Student: How does a binder grip a surface that mixes many acidic side chains with small nonpolar patches? Our target is an acyl carrier protein from the bacterial candidate phyla, and the binder is a nanobody, numbered sequentially along its chain.

Target: MASIEERVRDLVIEQLGVKPEDVTPEASFIDDLGADSLDTVELVMAFEEAFDLEIPDEDAEKMVTVGDAVKYLESRQTS

Starting nanobody: EVQLVESGGGLVQAGGSLRLSCVASGIAIDFDWAAWYRQPPGNERDWVATIILSVLWYADSVKGRFTVSRDNAKNTLYLQMNSLEPEDTATYYCWDKDYDIWGQGTLVTVSS

Computed backbone of the complex, before any changes:
């Protein structure tokens, strides 16, 4: 099984079309990776599908960086 | 007051190993989201490795050679550096996201 970090990074590369080396924990989806508002919605939906969970809007709003997403998904996956 | 203090740096031959320590003082912190960065001489600070909960992340340039870990009983974050290369020469800094604090840095020099 791929690690959560690998799964998140692969989804971000696929959805945003960015280079693997640009996807770091501190990389901002909007500011550093070039996501627009549609990209962020689609990315959250991809996370929900890949990790088989629901991400409430208030939690999605707090996912500014790739690391934010990883922390959120890690906390939910170990339940 | 919370401070981070790095140690373990020094001069090492290429192919060698070092273990860096980052000790939090003042209060115990969990290092739930913590990272190592490095600043090569005359260059900008680069990301090296991050630990978030149980997830470990590494820059491609150090993957397979460096390992980040924590020991909460000792209030310490570690960076194990193996197979060191001259390009690993830098001042290494630890950082904790929750407190948004940096250490003062520890110099690692790798000679050929």
């Amino acid at each position: 099984m791929a690690s959560i970090e690998e799964r998140v990074r692969d989804l971000v590369i696929e959805q945003l079309g960015v280079k693997p080396e640009d996807v770091t924990p501190e990389a901002s989806f909007i500011d550093d990776l070039g996501a627009d508002s549609l990209d962020t919605v689609e990315l959250v939906m991809a996370f929900e599908e890949a990790f088989d969970l629901e991400i409430p809007d208030e939690d999605a709003e707090k996912m500014v960086t790739v690391g934010d997403a990883v922390k959120y998904l890690e906390s939910r996956q170990t339940s | 007051e919370v401070q981070l203090v790095e140690s373990g740096g020094g001069l090492v031959q290429a192919g060698g190993s070092l273990r860096l320590s980052c000790v939090a003082s003042g209060i115990a912190i969990d290092f739930d989201w913590a990272a190592w960065y490095r600043q090569p001489p005359g260059n900008e600070r680069d990301w090296v490795a991050t630990i978030i909960l149980s997830v470990l992340w590494y820059a491609d340039s150090v993957k397979g050679r460096f390992t980040v870990s924590r020991d909460n009983a000792k209030n310490t974050l570690y960076l194990q550096m193996n197979s060191l290369e001259p390009e690993d020469t830098a001042t290494y800094y630890c950082w904790d996201k929750d407190y948004d604090i940096w250490g003062q840095g520890t110099l690692v020099t790798v000679s050929s």

Tutor: It has to cover the nonpolar patches without stranding nearby charges away from water. All structures and binding effects here are computed, and none has been tested experimentally. Each mutant is compared with the working design, the best so far.

Student: Is L53S, in the binder's CDR2, predicted to strengthen or weaken binding?

Tutor: Neither; predicted binding stays about the same. Leucine rests against target Lys71 and Glu74, which serine only grazes, and binder Trp57 loses target Thr24. New polar contacts may compensate: binder Asp32 and Asp60 form salt bridges with target Lys71 and Arg9, and binder Thr50 hydrogen-bonds to target Glu26. Leu53 stays.

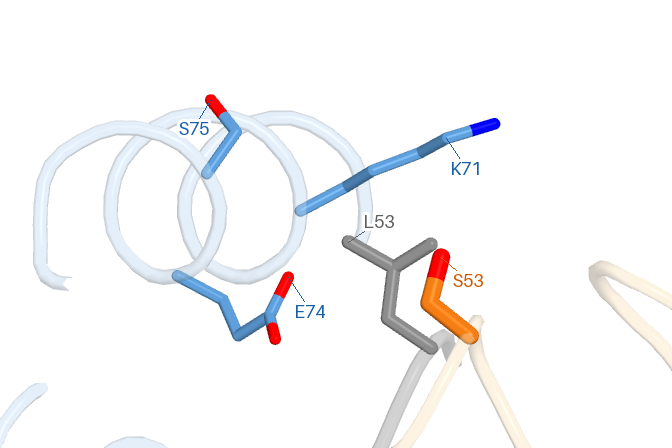
L53S beside target Lys71, Glu74 and Ser75, with the old side chain gray, the new one orange and target residues blue. In every panel, a dashed line is a polar contact in that particular model; the text goes by what most predictions agree on, which may be fewer bonds.

Student: Would T50P/S54D/V55L, all in CDR2, count as affinity-maturing?

Tutor: No, predicted affinity erodes sharply, and the complex cannot be modeled reliably. Originally, binder Thr50 touches target Pro25, Ser54 hydrogen-bonds to target Glu74, and Val55 meets target Glu5, Val70 and Glu74. Aspartate could repel Glu74, proline could distort the backbone, or leucine could crowd the site; these effects cannot be separated.

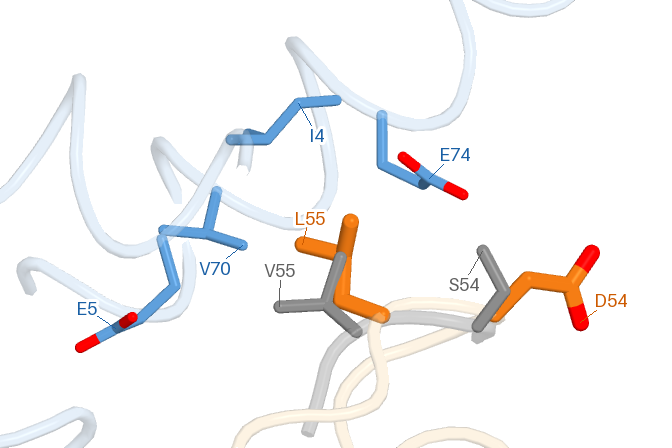
S54D/V55L laid onto the earlier pose, near target Ile4, Glu5, Val70 and Glu74.

Student: Is I52S an upgrade?

Tutor: No, a large predicted downgrade. This CDR2 isoleucine lies against target Gly67 and Lys71, and with serine no dependable arrangement emerges. Glycine leaves the helix surface open, and covering it probably takes a sizable nonpolar side chain.

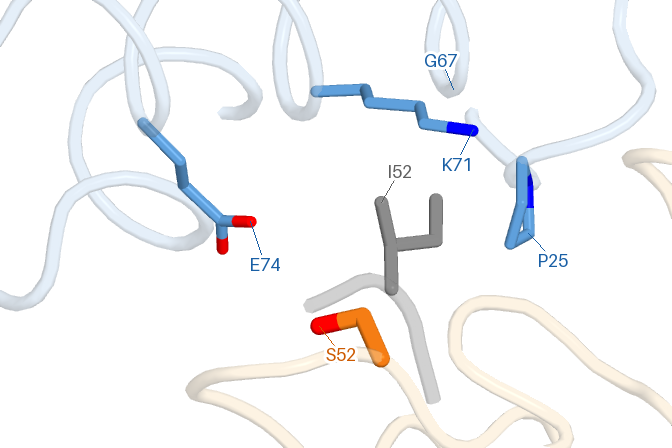
I52S with target Pro25, Gly67, Lys71 and Glu74.

Student: Does W33K, in CDR1, strengthen or weaken binding?

Tutor: It is predicted to weaken it greatly, leaving the binder's placement uncertain. Tryptophan hydrogen-bonds to target Glu26 and covers target Gly67 and Asp68. Lysine looks attractive between two acids, but a flexible chain probably cannot stand in for a broad ring.

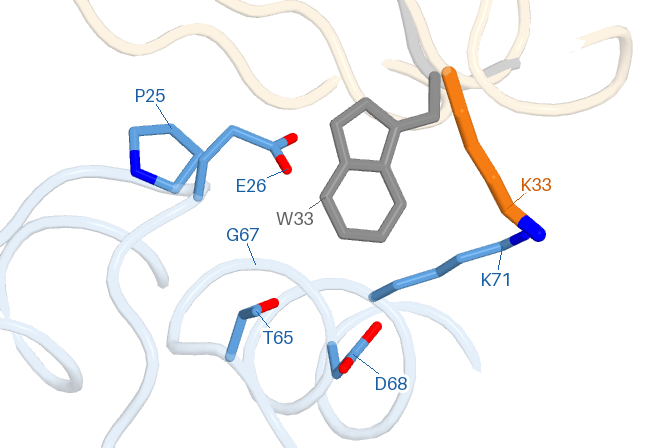
W33K laid onto the earlier pose, near target Glu26, Gly67 and Asp68.

Student: Would I52D mature affinity?

Tutor: No, predicted affinity falls steeply, with no trustworthy binding geometry. Target Lys71 might offer aspartate a partner, but isoleucine's contact with it and Gly67 is nonpolar. As with serine, losing that cover is the likely cost, and burying a charge could add to it.

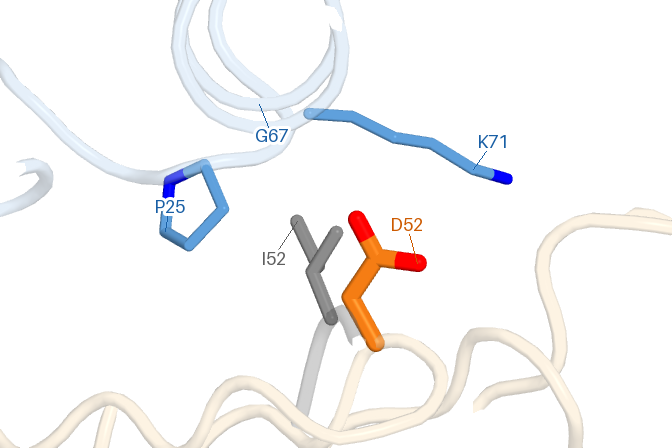
I52D with target Pro25, Gly67 and Lys71.

Student: Is W57S, in CDR2, an upgrade?

Tutor: No, a major predicted downgrade. Binder Trp57 spans target Glu5, Thr24, Pro25, Val66 and Val70, linking a loop with the neighboring helices. Serine offers little of that surface, which probably explains why the model finds no convincing fit.

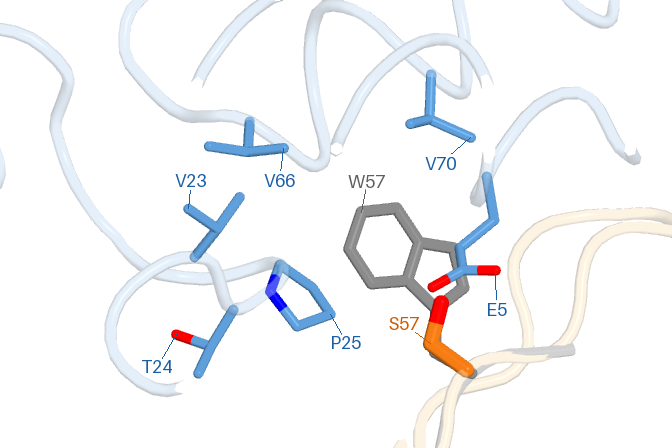
W57S laid onto the earlier pose, near target Glu5, Thr24, Pro25, Val66 and Val70.

Student: Is W33Y expected to strengthen or weaken binding?

Tutor: It is predicted to strengthen it. Tyrosine keeps tryptophan's hydrogen bond to target Glu26 and contact with Gly67. It gives up Asp68, but packs against Glu26 and hydrogen-bonds to the target's Pro25 backbone. Binder Lys97 now forms salt bridges with target Glu26 and Asp68, and binder Ile52 reaches target Val70. A smaller ring with a hydroxyl seems to let its neighbors settle closer. This becomes the working design.

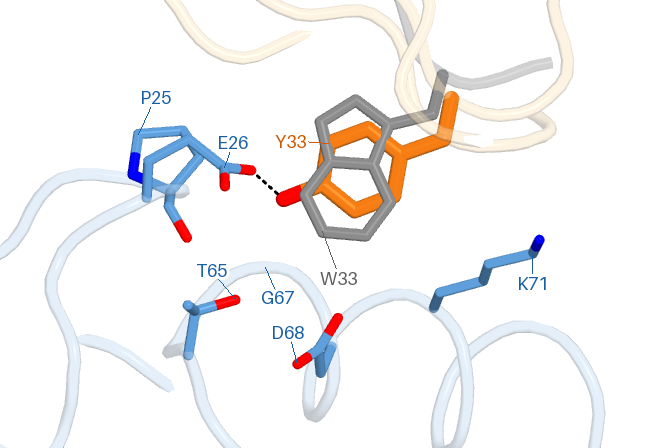
W33Y with target Pro25, Glu26, Gly67 and Asp68.

Student: Would T50Y be affinity-maturing?

Tutor: No, it erodes predicted affinity badly, and the docking becomes unreliable. Binder Thr50 sits against target Pro25, which the binder's Trp47 and Trp57 also touch. There may simply be no room for another ring.

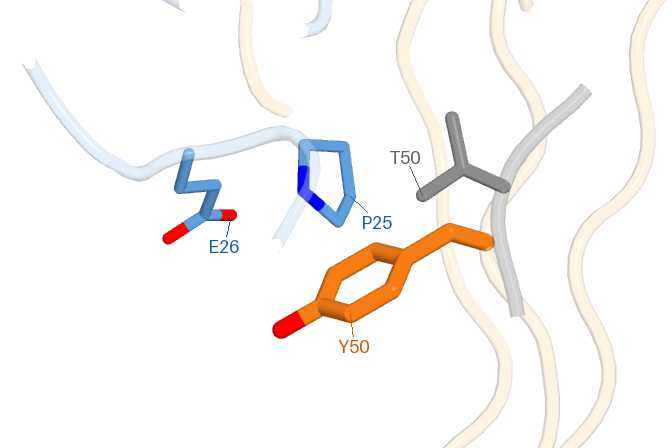
T50Y beside target Pro25 and Glu26.

Student: Is V55K an upgrade?

Tutor: No, a severe predicted downgrade, with no settled complex. In the working design, binder Val55 contacts target Ile4, Val70 and Glu74. Despite the nearby acid, this spot is substantially nonpolar, and it probably suits a compact hydrocarbon better than a long, charged chain.

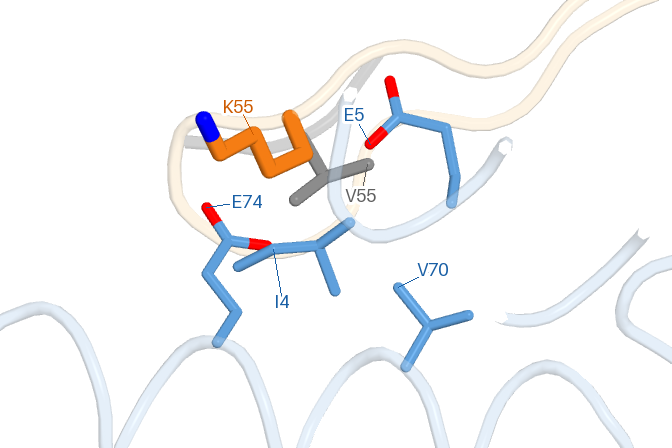
V55K with target Ile4, Glu5, Val70 and Glu74.

Student: Does L53V strengthen or weaken binding?

Tutor: It is predicted to weaken it. Leucine now touches target Lys71, Glu74 and Ser75, while valine keeps only Glu74. A salt bridge from binder Asp32 to target Lys71 and a hydrogen bond from binder Trp57 to target Glu5 apparently fail to compensate. Lost reach is only a partial explanation, since the smaller serine was tolerated in the starting design.

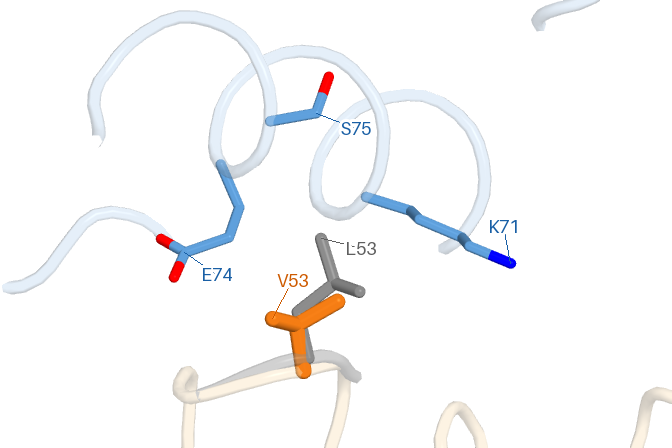
L53V beside target Lys71, Glu74 and Ser75.

Student: Would D32E/L53Y/S54G mature affinity?

Tutor: No, predicted affinity drops heavily, and no credible complex forms in the model. Binder Asp32, in CDR1, has no steady contact in the working design, while Leu53 and Ser54 engage the helix around target Glu74. Glycine removes a hydrogen-bonding side chain and tyrosine adds bulk, but no single replacement can be blamed.

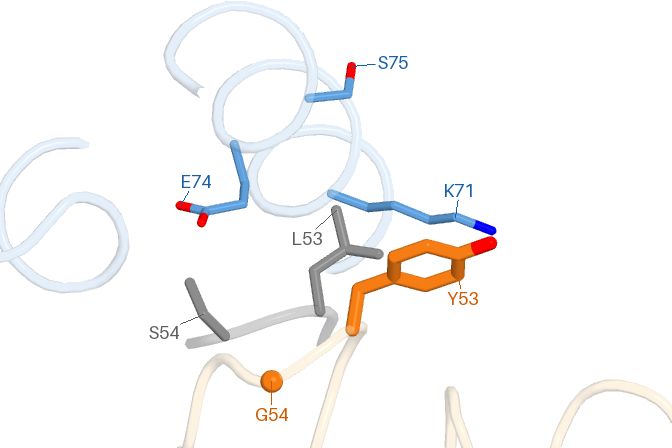
L53Y/S54G near target Lys71, Glu74 and Ser75.

Student: Is Y33F/L53F/W57R an upgrade?

Tutor: No, a large predicted downgrade, with the binding mode unresolved. Phenylalanine lacks the hydroxyl that binder Tyr33 offers to target Pro25 and Glu26. A ring replaces Leu53 beside target Lys71, and arginine brings charge to Trp57's place over target Val66 and Val70. Any of these could contribute.

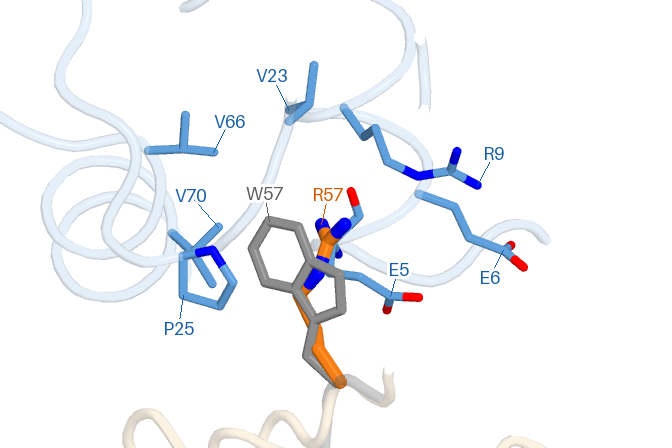
W57R laid onto the earlier pose, near target Glu5, Pro25, Val66 and Val70.

Student: Is K97Y, in CDR3, predicted to strengthen or weaken binding?

Tutor: To weaken it greatly, and the model cannot place the binder with confidence. Lysine pairs with both Glu26 and Asp68 of the target. Neutral tyrosine cannot form those salt bridges, which suggests this acidic pair needs a positive partner.

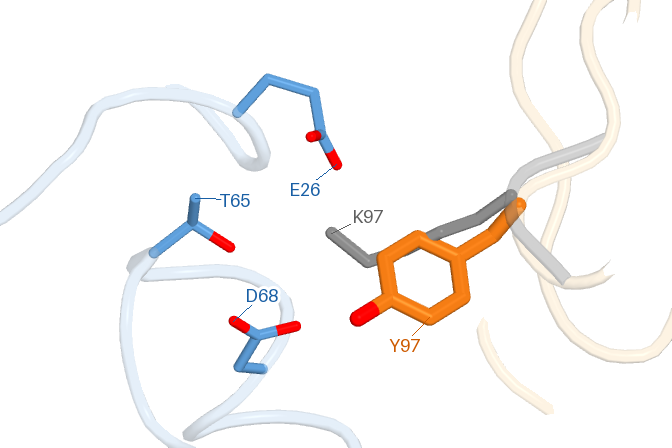
K97Y laid onto the earlier pose, near target Glu26, Thr65 and Asp68.

Student: Would S54R be affinity-maturing?

Tutor: Yes, it is predicted to mature affinity. Serine's hydrogen bond to target Glu74 gives way to arginine packing along that residue, and binder Lys97 gains a hydrogen bond to target Thr65. A positive charge plausibly suits this acidic edge, although no salt bridge appears at position 54 in this model. Arg54 joins Tyr33 in the working design.

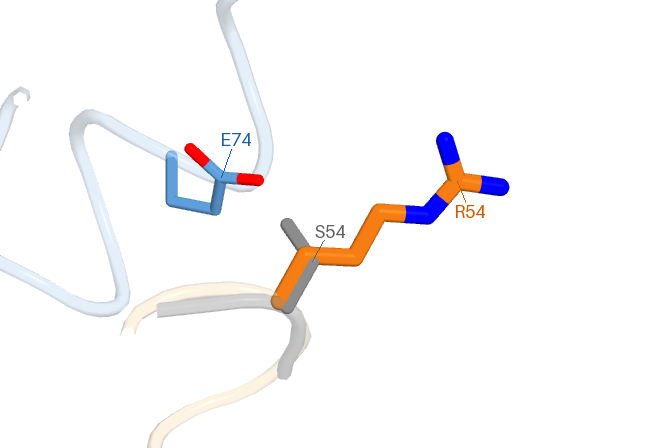
S54R beside target Glu74.

Student: Is I52L/V55A/W95H an upgrade?

Tutor: No, a steep predicted downgrade, without a reliable fit. Binder Ile52 covers target Gly67, Val70 and Lys71; Val55 meets target Ile4, Glu5, Val70 and Glu74; and Trp95, in CDR3, leans on target Glu26. Reshaping the first and shrinking the others may loosen the packing, though their individual effects are unknown.

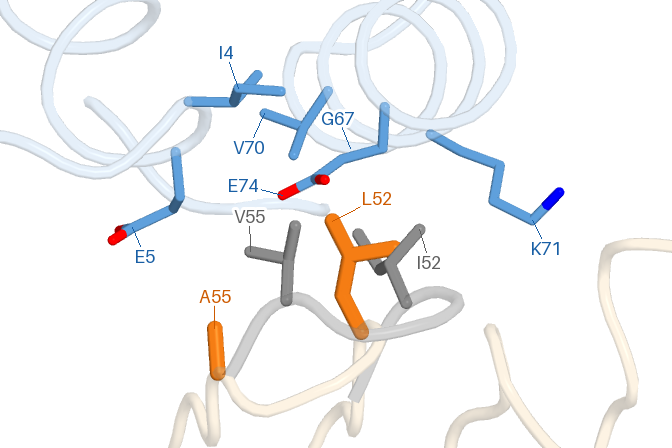
I52L/V55A with target Ile4, Glu5, Gly67, Val70, Lys71 and Glu74.

Student: Does W57I strengthen or weaken binding?

Tutor: It is predicted to weaken it drastically, leaving the orientation in doubt. Isoleucine is nonpolar, but it probably cannot stretch from target Thr24 and Pro25 across to Glu5, Val66 and Val70 as tryptophan's flat ring system does.

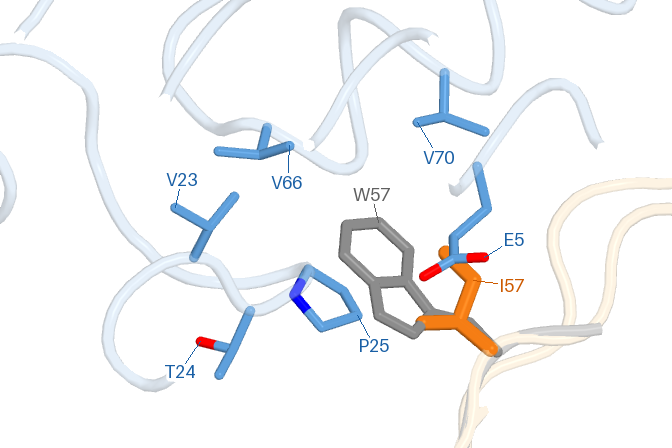
W57I laid onto the earlier pose, near target Glu5, Thr24, Pro25, Val66 and Val70.

Student: Would D100N, in CDR3, mature affinity?

Tutor: No, predicted affinity stays flat. Neither aspartate nor asparagine makes a lasting contact with the target. Removing a negative charge seems to achieve little away from the interface, even against an acidic protein, so Asp100 stays.

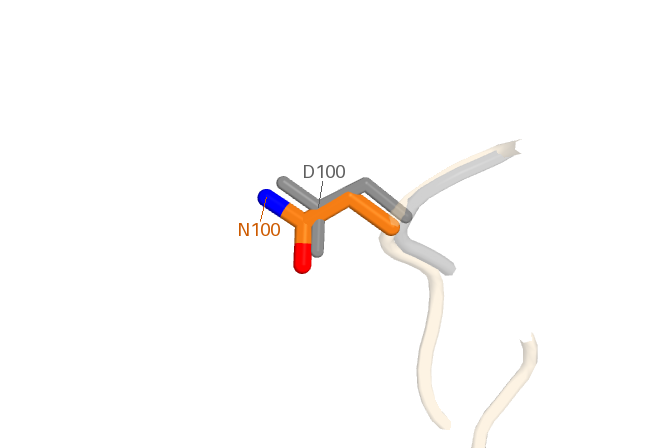
D100N, with no target residue close enough to be drawn.

Student: Is I29L/A34V/K97R an upgrade?

Tutor: Yes, a predicted upgrade. The CDR1 positions, 29 and 34, have no steady target contact before or after. Arg97 keeps lysine's salt bridges to target Glu26 and Asp68 but loses the hydrogen bond to Thr65, while binder Arg54 gains one to the target's Glu74 backbone. Arginine's broad charged group may suit the two acids, or the CDR1 replacements may adjust the loop; the credit cannot be divided. All three enter the working design.

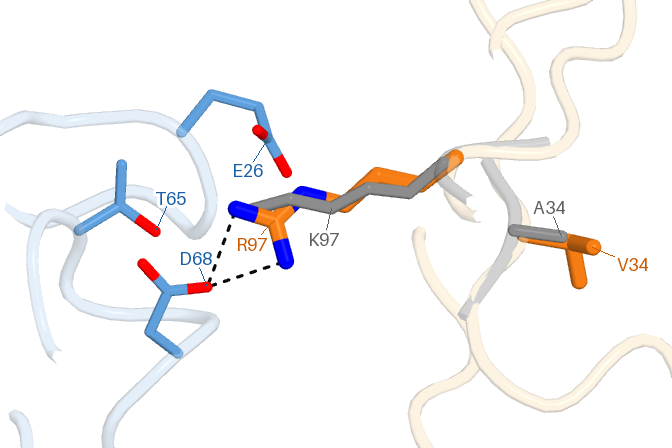
A34V/K97R with target Glu26, Thr65 and Asp68.

Student: Is W57L expected to strengthen or weaken binding?

Tutor: It is predicted to weaken it greatly, with no well-defined complex. Tryptophan still spans target Glu5, Thr24, Pro25, Val66 and Val70. Leucine fares like isoleucine and serine, suggesting that this patch needs breadth as well as nonpolar character.

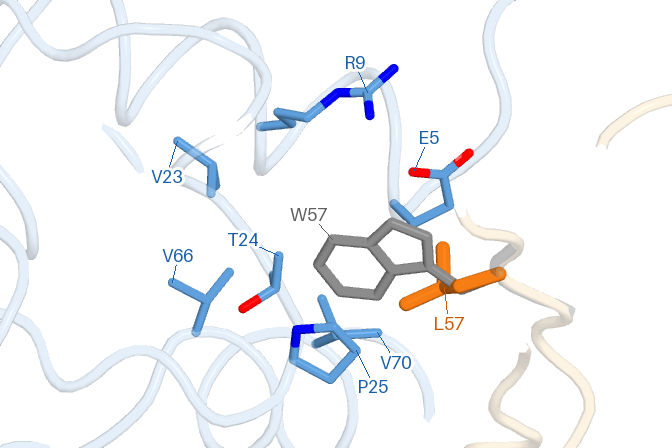
W57L laid onto the earlier pose, near target Glu5, Thr24, Pro25, Val66 and Val70.

Student: Which design comes out best overall?

Tutor: The one carrying I29L/W33Y/A34V/S54R/K97R. It is predicted to bind far better than the starting nanobody, and its interface is modeled confidently.

Final nanobody: EVQLVESGGGLVQAGGSLRLSCVASGIALDFDYVAWYRQPPGNERDWVATIILRVLWYADSVKGRFTVSRDNAKNTLYLQMNSLEPEDTATYYCWDRDYDIWGQGTLVTVSS

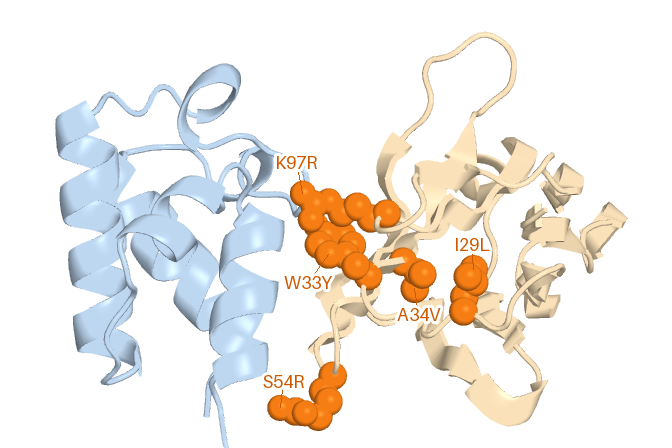
The final complex, with the target pale blue, the binder pale orange and side chains that differ from the start as orange spheres.

Student: What does this target want from a binder?

Tutor: The predictions favor a closely fitted nonpolar center. Binder Trp57 spreads over target Pro25, Val66 and Val70, Ile52 covers target Gly67, Val70 and Lys71, and Val55 fits against target Ile4 and Val70. Compact Thr50 sits beside target Pro25, and Leu53 lies along the target's Lys71 to Ser75 stretch, though serine is tolerated there in the starting design. Binder Trp47 and Trp95 add packing, but neither is tested alone.

Around that center, the predictions favor partners for the acids. Binder Tyr33 supplies both a ring and a hydrogen bond at target Glu26. Position 97 wants a positive side chain between target Glu26 and Asp68. Arg54 engages target Glu74, by a salt bridge as well in the final model, where binder Lys63 also pairs with target Glu6 despite lying near the like-charged Arg9.

The predictions argue against shrinking Trp57, putting a small polar residue at 52, placing a large ring at 50, or trading the charge at 97 for tyrosine. They also disfavor lysine at 33 or 55: positive charge seems to help where it reaches an acid without displacing close packing.